# Mutations in a minibinder against a methylmalonyl-CoA mutase domain-containing protein

The surface that the binder covers consists of one face of a helix, a neighbouring loop and a small part of a strand. It belongs to a methylmalonyl-CoA mutase domain-containing protein from Actinomycetes, and the 68-residue minibinder meets it with side chains from three strands. All structures and binding outcomes here are predictions, untested by experiment.

Target sequence: MSEFPDLAEKLPSRRAATRPSPRGKLPRVRPAAAFEALRDRSDAHAEHTGARPAVFLATLGSPAAYTARAGFATNLCQAGGLATPTGGGSTAEIAEAFRNADTTIACLCSSDKVYLNRAAAAVTALFEAGATRVLLAGPPEVIDVPGISWHVYAGCDAIEVLTSILDELDGTS

Starting binder sequence: SRELRFFRIFMADLAARQKAPLTFKGGVMHPDPDDDDLYHVLVVYLDKNGKEQRAPAKFRADGTLLPQ

Computed backbone of the complex, before any changes:
Amino acid sequence: MSEFPDLAEKLPSRRAATRPSPRGKLPRVRPAAAFEALRDRSDAHAEHTGARPAVFLATLGSPAAYTARAGFATNLCQAGGLATPTGGGSTAEIAEAFRNADTTIACLCSSDKVYLNRAAAAVTALFEAGATRVLLAGPPEVIDVPGISWHVYAGCDAIEVLTSILDELDGTS
Amino acid sequence: SRELRFFRIFMADLAARQKAPLTFKGGVMHPDPDDDDLYHVLVVYLDKNGKEQRAPAKFRADGTLLPQ
């Protein structure tokens, strides 16, 4: 049995498919349509402002520590039509890269172990550099860092997170 | 503690500038890696409208709140 070519542009949703409508003729809302609407919204933002809406990915520690979560955050943002300028290294290097990323939203990407050592300083430095929101890639019950606005992880409400990001970027004028 | 003192000083400064009582929700403090007399602070608070806000500040070790 051969597989179909992968023609889909959409990424896997972290939220279950929209609840089926067992009561007769109510329309079903597909997750793909919600992501398409978010991408259309991101395109409109880019047209209006001259820049694609973006989330800066702050990669902490070595590639072994951050690659999985940076990849997840990249895929989530791409599903919503968001760019992901990326920077790592020291806290000072991250803050400098963030200042050049033309966005007010950052997302920390690393392992939980690296977060315990680095996240609080990184969050603080990102706010000093002009962030209005800082996200963390990882489940919320493991890392309790003041200043994190939202968590992005397998099982989060991806549509709600992407909507909140676009609401923040639209509201910063 | 030094941390709680810095949070209180900064929250009082924010409340004075906003001319409103603010609700502290949490914060962090870190020494500067290159300057032993410098501390970085972030506070999370509710503003007068109940919206969650974040603000950074810098302090000297003696508790002086530095201008932004």

On the binder's first strand, V28 lies against target A120 and P146, while H30 contacts target A121 and hydrogen-bonds to T124. On the second, H40 hydrogen-bonds to target E128, L42 rests on T124 and F127, and V44 meets P146. On the third, R54 reaches across target F127 to the loop, and P56 covers F127 and E128. Each trial mutates the baseline, meaning the best design so far.

Trial 1. The complex formed by the target and the binder bearing V28→M is predicted to be about as tight as the baseline complex. Methionine keeps valine's contacts with target A120 and P146 and extends to V123 and V145, but binder L42 loses contact with target T124. The gain and loss may offset each other, and valine is retained.

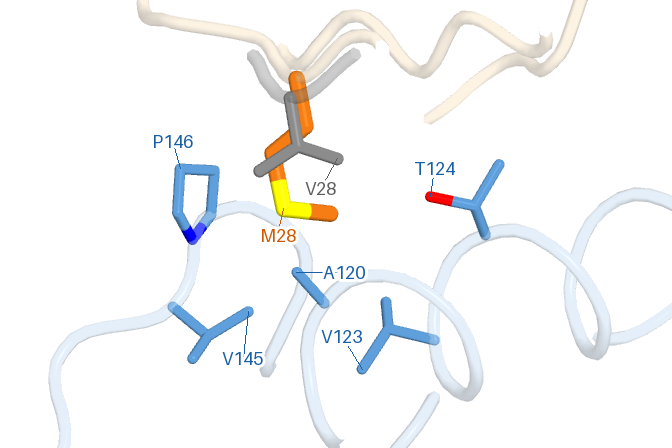
V28→M beside target A120, V123, V145 and P146, with the old side chain gray, the new one orange and target residues blue. These views use one predicted model apiece and draw its polar contacts as dashes; the text follows the consensus of the predictions, so the two can differ.

Trial 2. Against the baseline, R54→E loses heavily on predicted binding. Arginine lies along target F127, G147 and S149 and hydrogen-bonds to the G147 backbone, close to the like charge of R133. Glutamate might seem a better neighbour for R133, yet the variant cannot be placed reliably on the target. A short acidic side chain may be poorly suited to covering an aromatic ring and loop backbone.

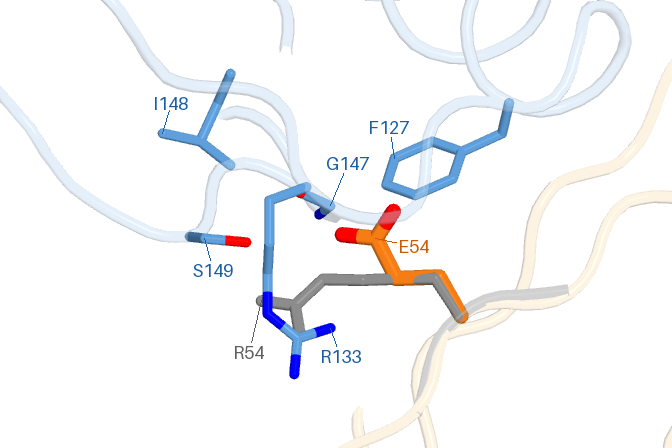
R54→E laid onto the earlier design's pose, near target F127, R133, G147 and S149.

Trial 3. The mutation L42→G is a large regression from the baseline in predicted binding. Leucine projects from the second strand onto target T124 and F127, and with glycine no dependable bound arrangement emerges. Removing the side chain probably empties a central hydrophobic contact and may also make the strand more flexible.

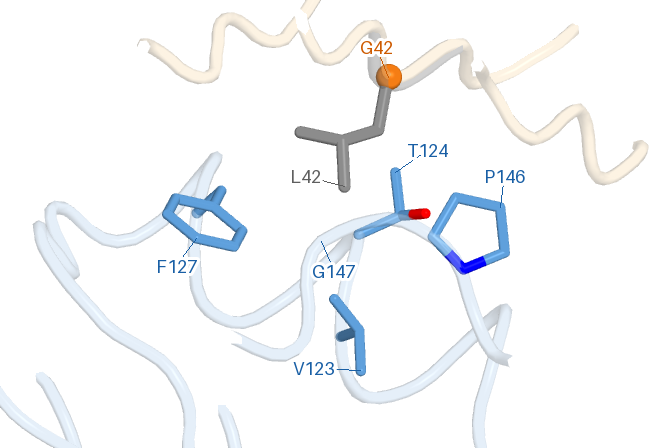
L42→G superimposed on the earlier design's pose, with target T124, F127 and P146.

Trial 4. With H30→F, the modelled complex is far looser than with the baseline. Phenylalanine still contacts target A121 and T124 but cannot form histidine's hydrogen bond to T124, and binder V28 loses contact with target P146. The missing bond could matter, or the larger ring could displace the first strand; this trial alone cannot separate the two.

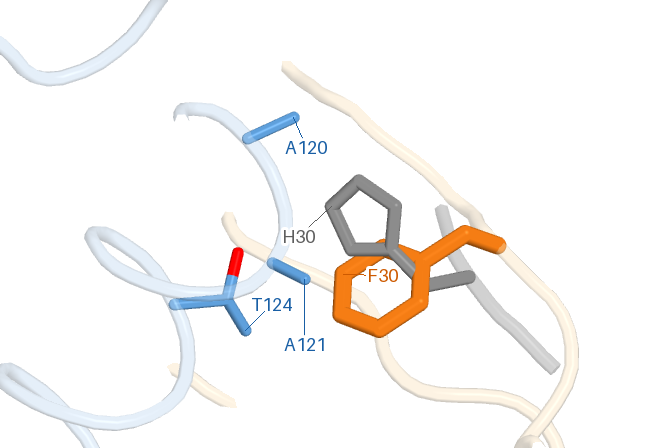
H30→F beside target A120, A121 and T124.

Trial 5. Compared with the baseline, H30→W falls far behind on predicted binding. Where histidine fits against target A121 and T124, tryptophan leaves the binder without a well-defined placement. Since tryptophan can donate a hydrogen bond and phenylalanine cannot, their shared bulk is the more plausible common problem.

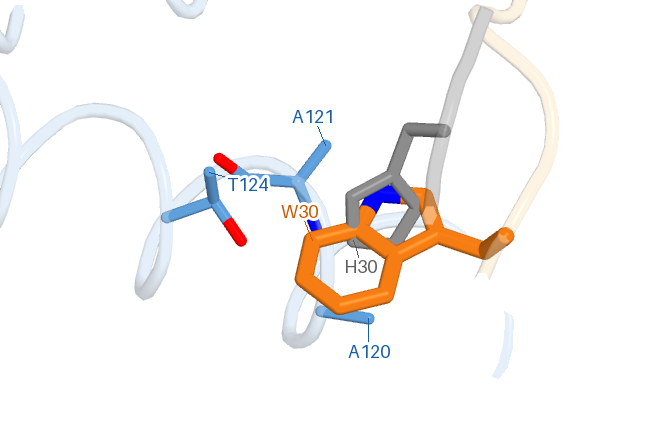
H30→W with target A120, A121 and T124.

Trial 6. Introducing G27→V brings a steep decline from the baseline in computed binding. This first-strand glycine only grazes target P146, and valine makes no consistent target contact. Elsewhere, binder K51 gains a salt bridge to target E168 and binder E52 a backbone hydrogen bond to target R133, while binder L42 and V44 lose their respective contacts with T124 and P146. The pattern suggests a shifted binder whose new polar contacts do not repay the lost packing.

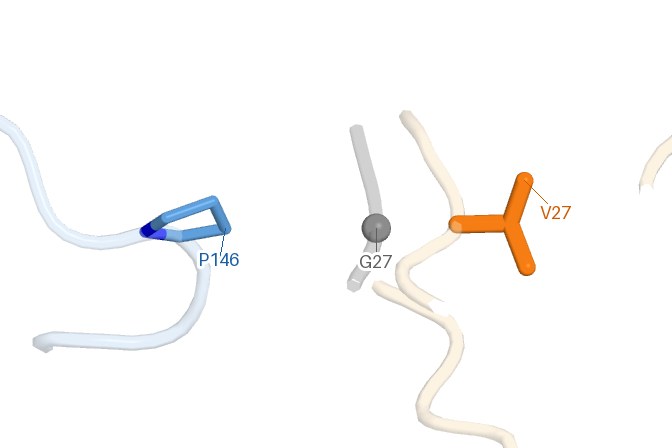
G27→V near target P146.

Trial 7. The binder bearing V41→N is expected to form a looser complex than the baseline does. Both residues make only marginal contact with target T124, so the contacts do not explain the loss. Valine favors strand structure much more than asparagine does, and it may help support its second-strand neighbours H40 and L42.

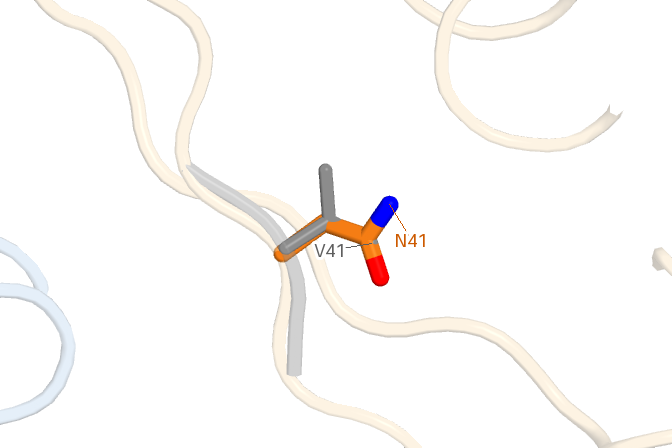
V41→N, with no target residue close enough to be drawn.

Trial 8. Against the baseline, L42→P loses by a wide margin in predicted binding. Leucine's packing against target T124 and F127 gives way to a complex with no reliable geometry. Proline lacks both leucine's reach and the backbone amide hydrogen used in strand pairing, so, like glycine, it probably compromises the contact and the strand together.

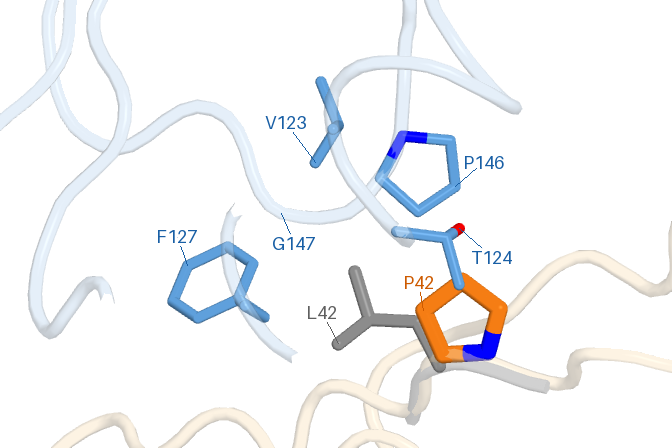
L42→P laid onto the earlier design's pose, with target T124, F127 and P146.

Trial 9. The mutation R54→I leaves predicted binding essentially unchanged from the baseline. Isoleucine still covers target F127 and G147, giving up the S149 contact and the G147 hydrogen bond while removing the positive charge near R133. Set beside the glutamate result, this suggests that nonpolar packing is much of what arginine supplies. The baseline keeps R54.

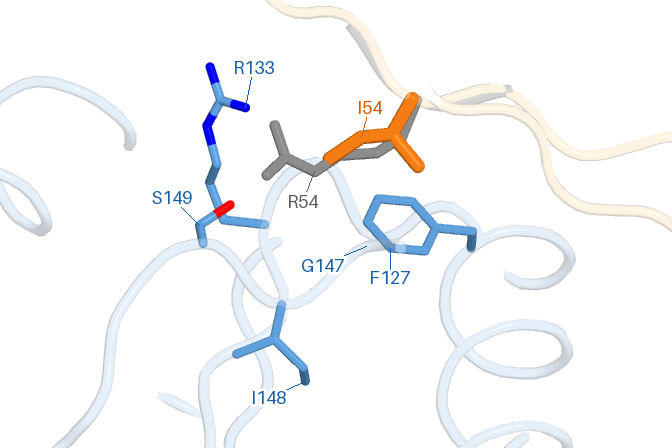
R54→I beside target F127, R133, G147 and S149.

Trial 10. The complex formed with the binder bearing G26→N is predicted to be tighter than the baseline complex. Glycine at this first-strand position has no persistent contact with the target, whereas asparagine rests against P146. The benefit plausibly comes from fuller coverage of the target loop, perhaps helped by a less flexible backbone. N26 is carried forward in the new baseline.

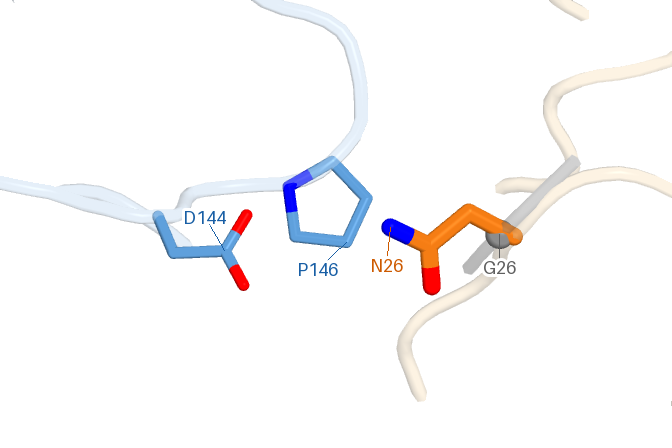
G26→N near target D144 and P146.

Trial 11. Against this new baseline, R54→Y loses on predicted binding. Tyrosine keeps contact with target F127 and G147, lies against R133 and hydrogen-bonds to S149, but lacks arginine's bond to the G147 backbone. Isoleucine also lacks that bond without a net penalty, so the contacts alone do not account for the result. The rigid ring may fit less comfortably than an aliphatic chain.

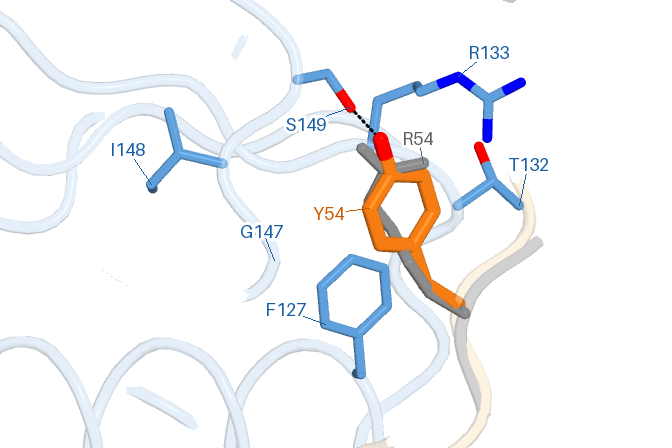
R54→Y among target F127, R133, G147 and S149.

Trial 12. The mutation P56→Q marks a severe regression from the baseline in modelled binding. Proline on the third strand sits against target F127 and E128, while the glutamine variant has no trustworthy bound position. The compact ring probably provides a close fit and a backbone restraint that a flexible polar side chain cannot reproduce.

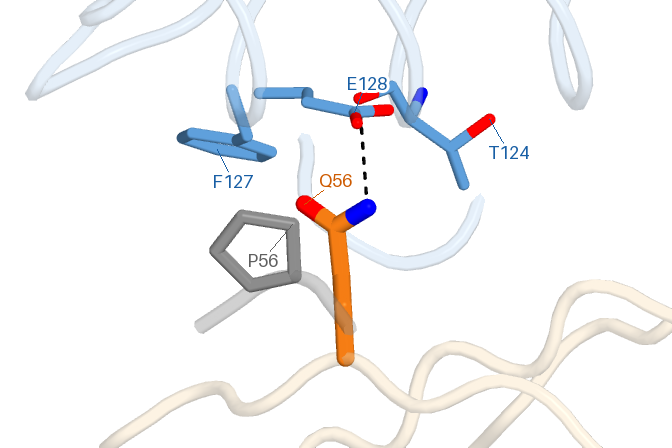
P56→Q beside target T124, F127 and E128.

Trial 13. With V41→Y, the complex is predicted to be much looser than with the baseline. Tyrosine, like valine, scarcely reaches target T124, so again the contacts offer no explanation. Losses with both a small polar residue and a large aromatic one suggest that V41 serves the binder's own fold.

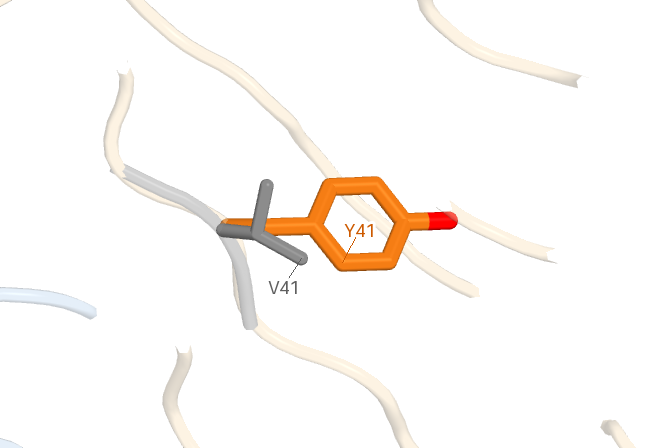
V41→Y, with no target residue near enough to appear.

Trial 14. Compared with the baseline, H30→T wins on predicted binding. In this baseline, histidine contacts target A121 and T124 but no longer shows the hydrogen bond to T124; threonine contacts only A121. Together with the aromatic replacements, this suggests that compact size matters more here than that bond, and threonine's preference for strands may also help. T30 joins N26 in the baseline.

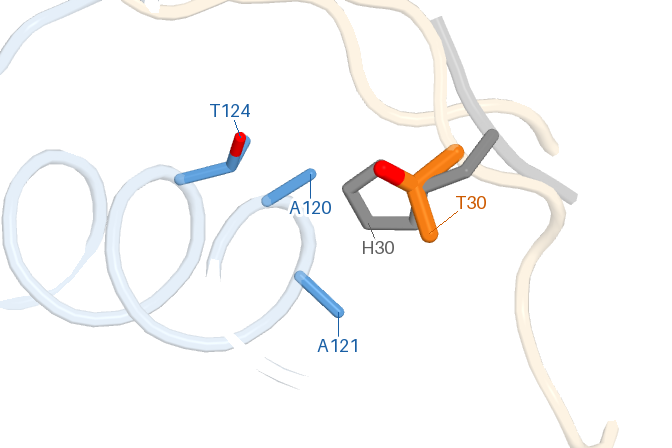
H30→T beside target A120, A121 and T124.

Trial 15. Introducing G27→L causes a large drop from the baseline in expected binding. Glycine only brushes target P146, yet with leucine the binder finds no convincing placement. As valine also fares badly here, the position may need either the absence of a side chain or a backbone shape that glycine adopts most easily.

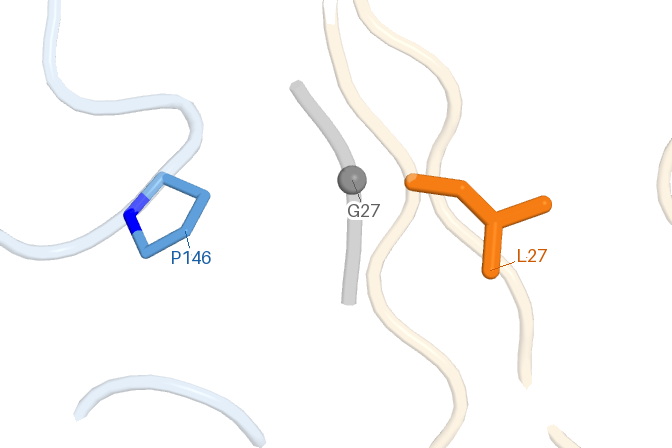
G27→L near target P146.

Trial 16. The binder bearing V28→Y forms a far looser predicted complex than the baseline. Valine at this stage contacts only target P146, and tyrosine adds A120 and A121, but binder T30 loses its own contact with A121. The broad ring may crowd the first strand away from the helix in a way that flexible methionine avoids.

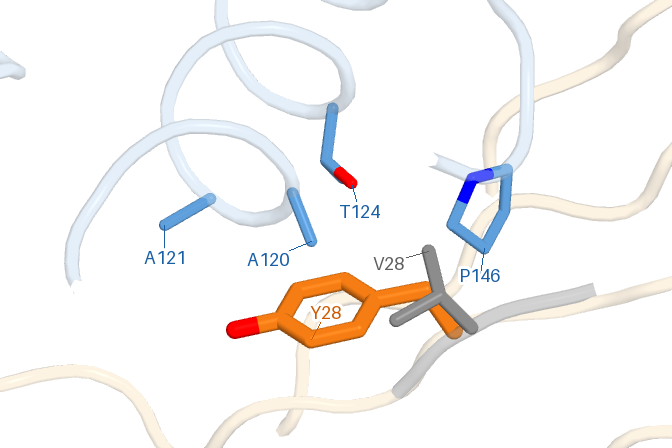
V28→Y among target A120, A121, T124 and P146.

The best design overall carries G26→N + H30→T. It is predicted to bind far better than the starting design, and its interface is modelled with confidence.

Final binder sequence: SRELRFFRIFMADLAARQKAPLTFKNGVMTPDPDDDDLYHVLVVYLDKNGKEQRAPAKFRADGTLLPQ

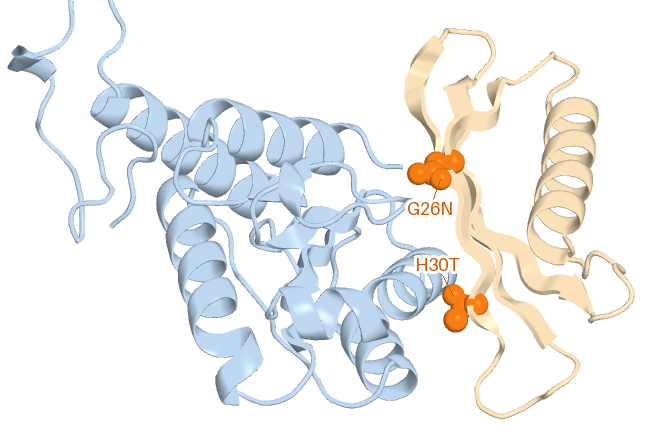
The whole final complex, with the target pale blue, the binder pale orange and the side chains of G26→N + H30→T as orange spheres.

For this target, the predictions favor a binder that covers F127 and its helical neighbours with close nonpolar packing. Binder L42 and P56 appear central to this, with H40 hydrogen-bonding to target E128, although H40 itself is untested. Binder position 54 favors an aliphatic stretch over target F127 and G147, supplied by arginine or isoleucine, and disfavors tyrosine and especially glutamate. Along the binder's first strand, the predictions favor modest side chains: asparagine at 26 and valine at 28 against target P146, with methionine tolerated at 28, and threonine at 30 against target A121. They also favor keeping binder G27 and V41, despite how little either touches the target. The changes to avoid are bulky aromatic rings at 28 and 30, glycine or proline at 42, glutamine at 56, and new peripheral contacts gained at the expense of the central packing.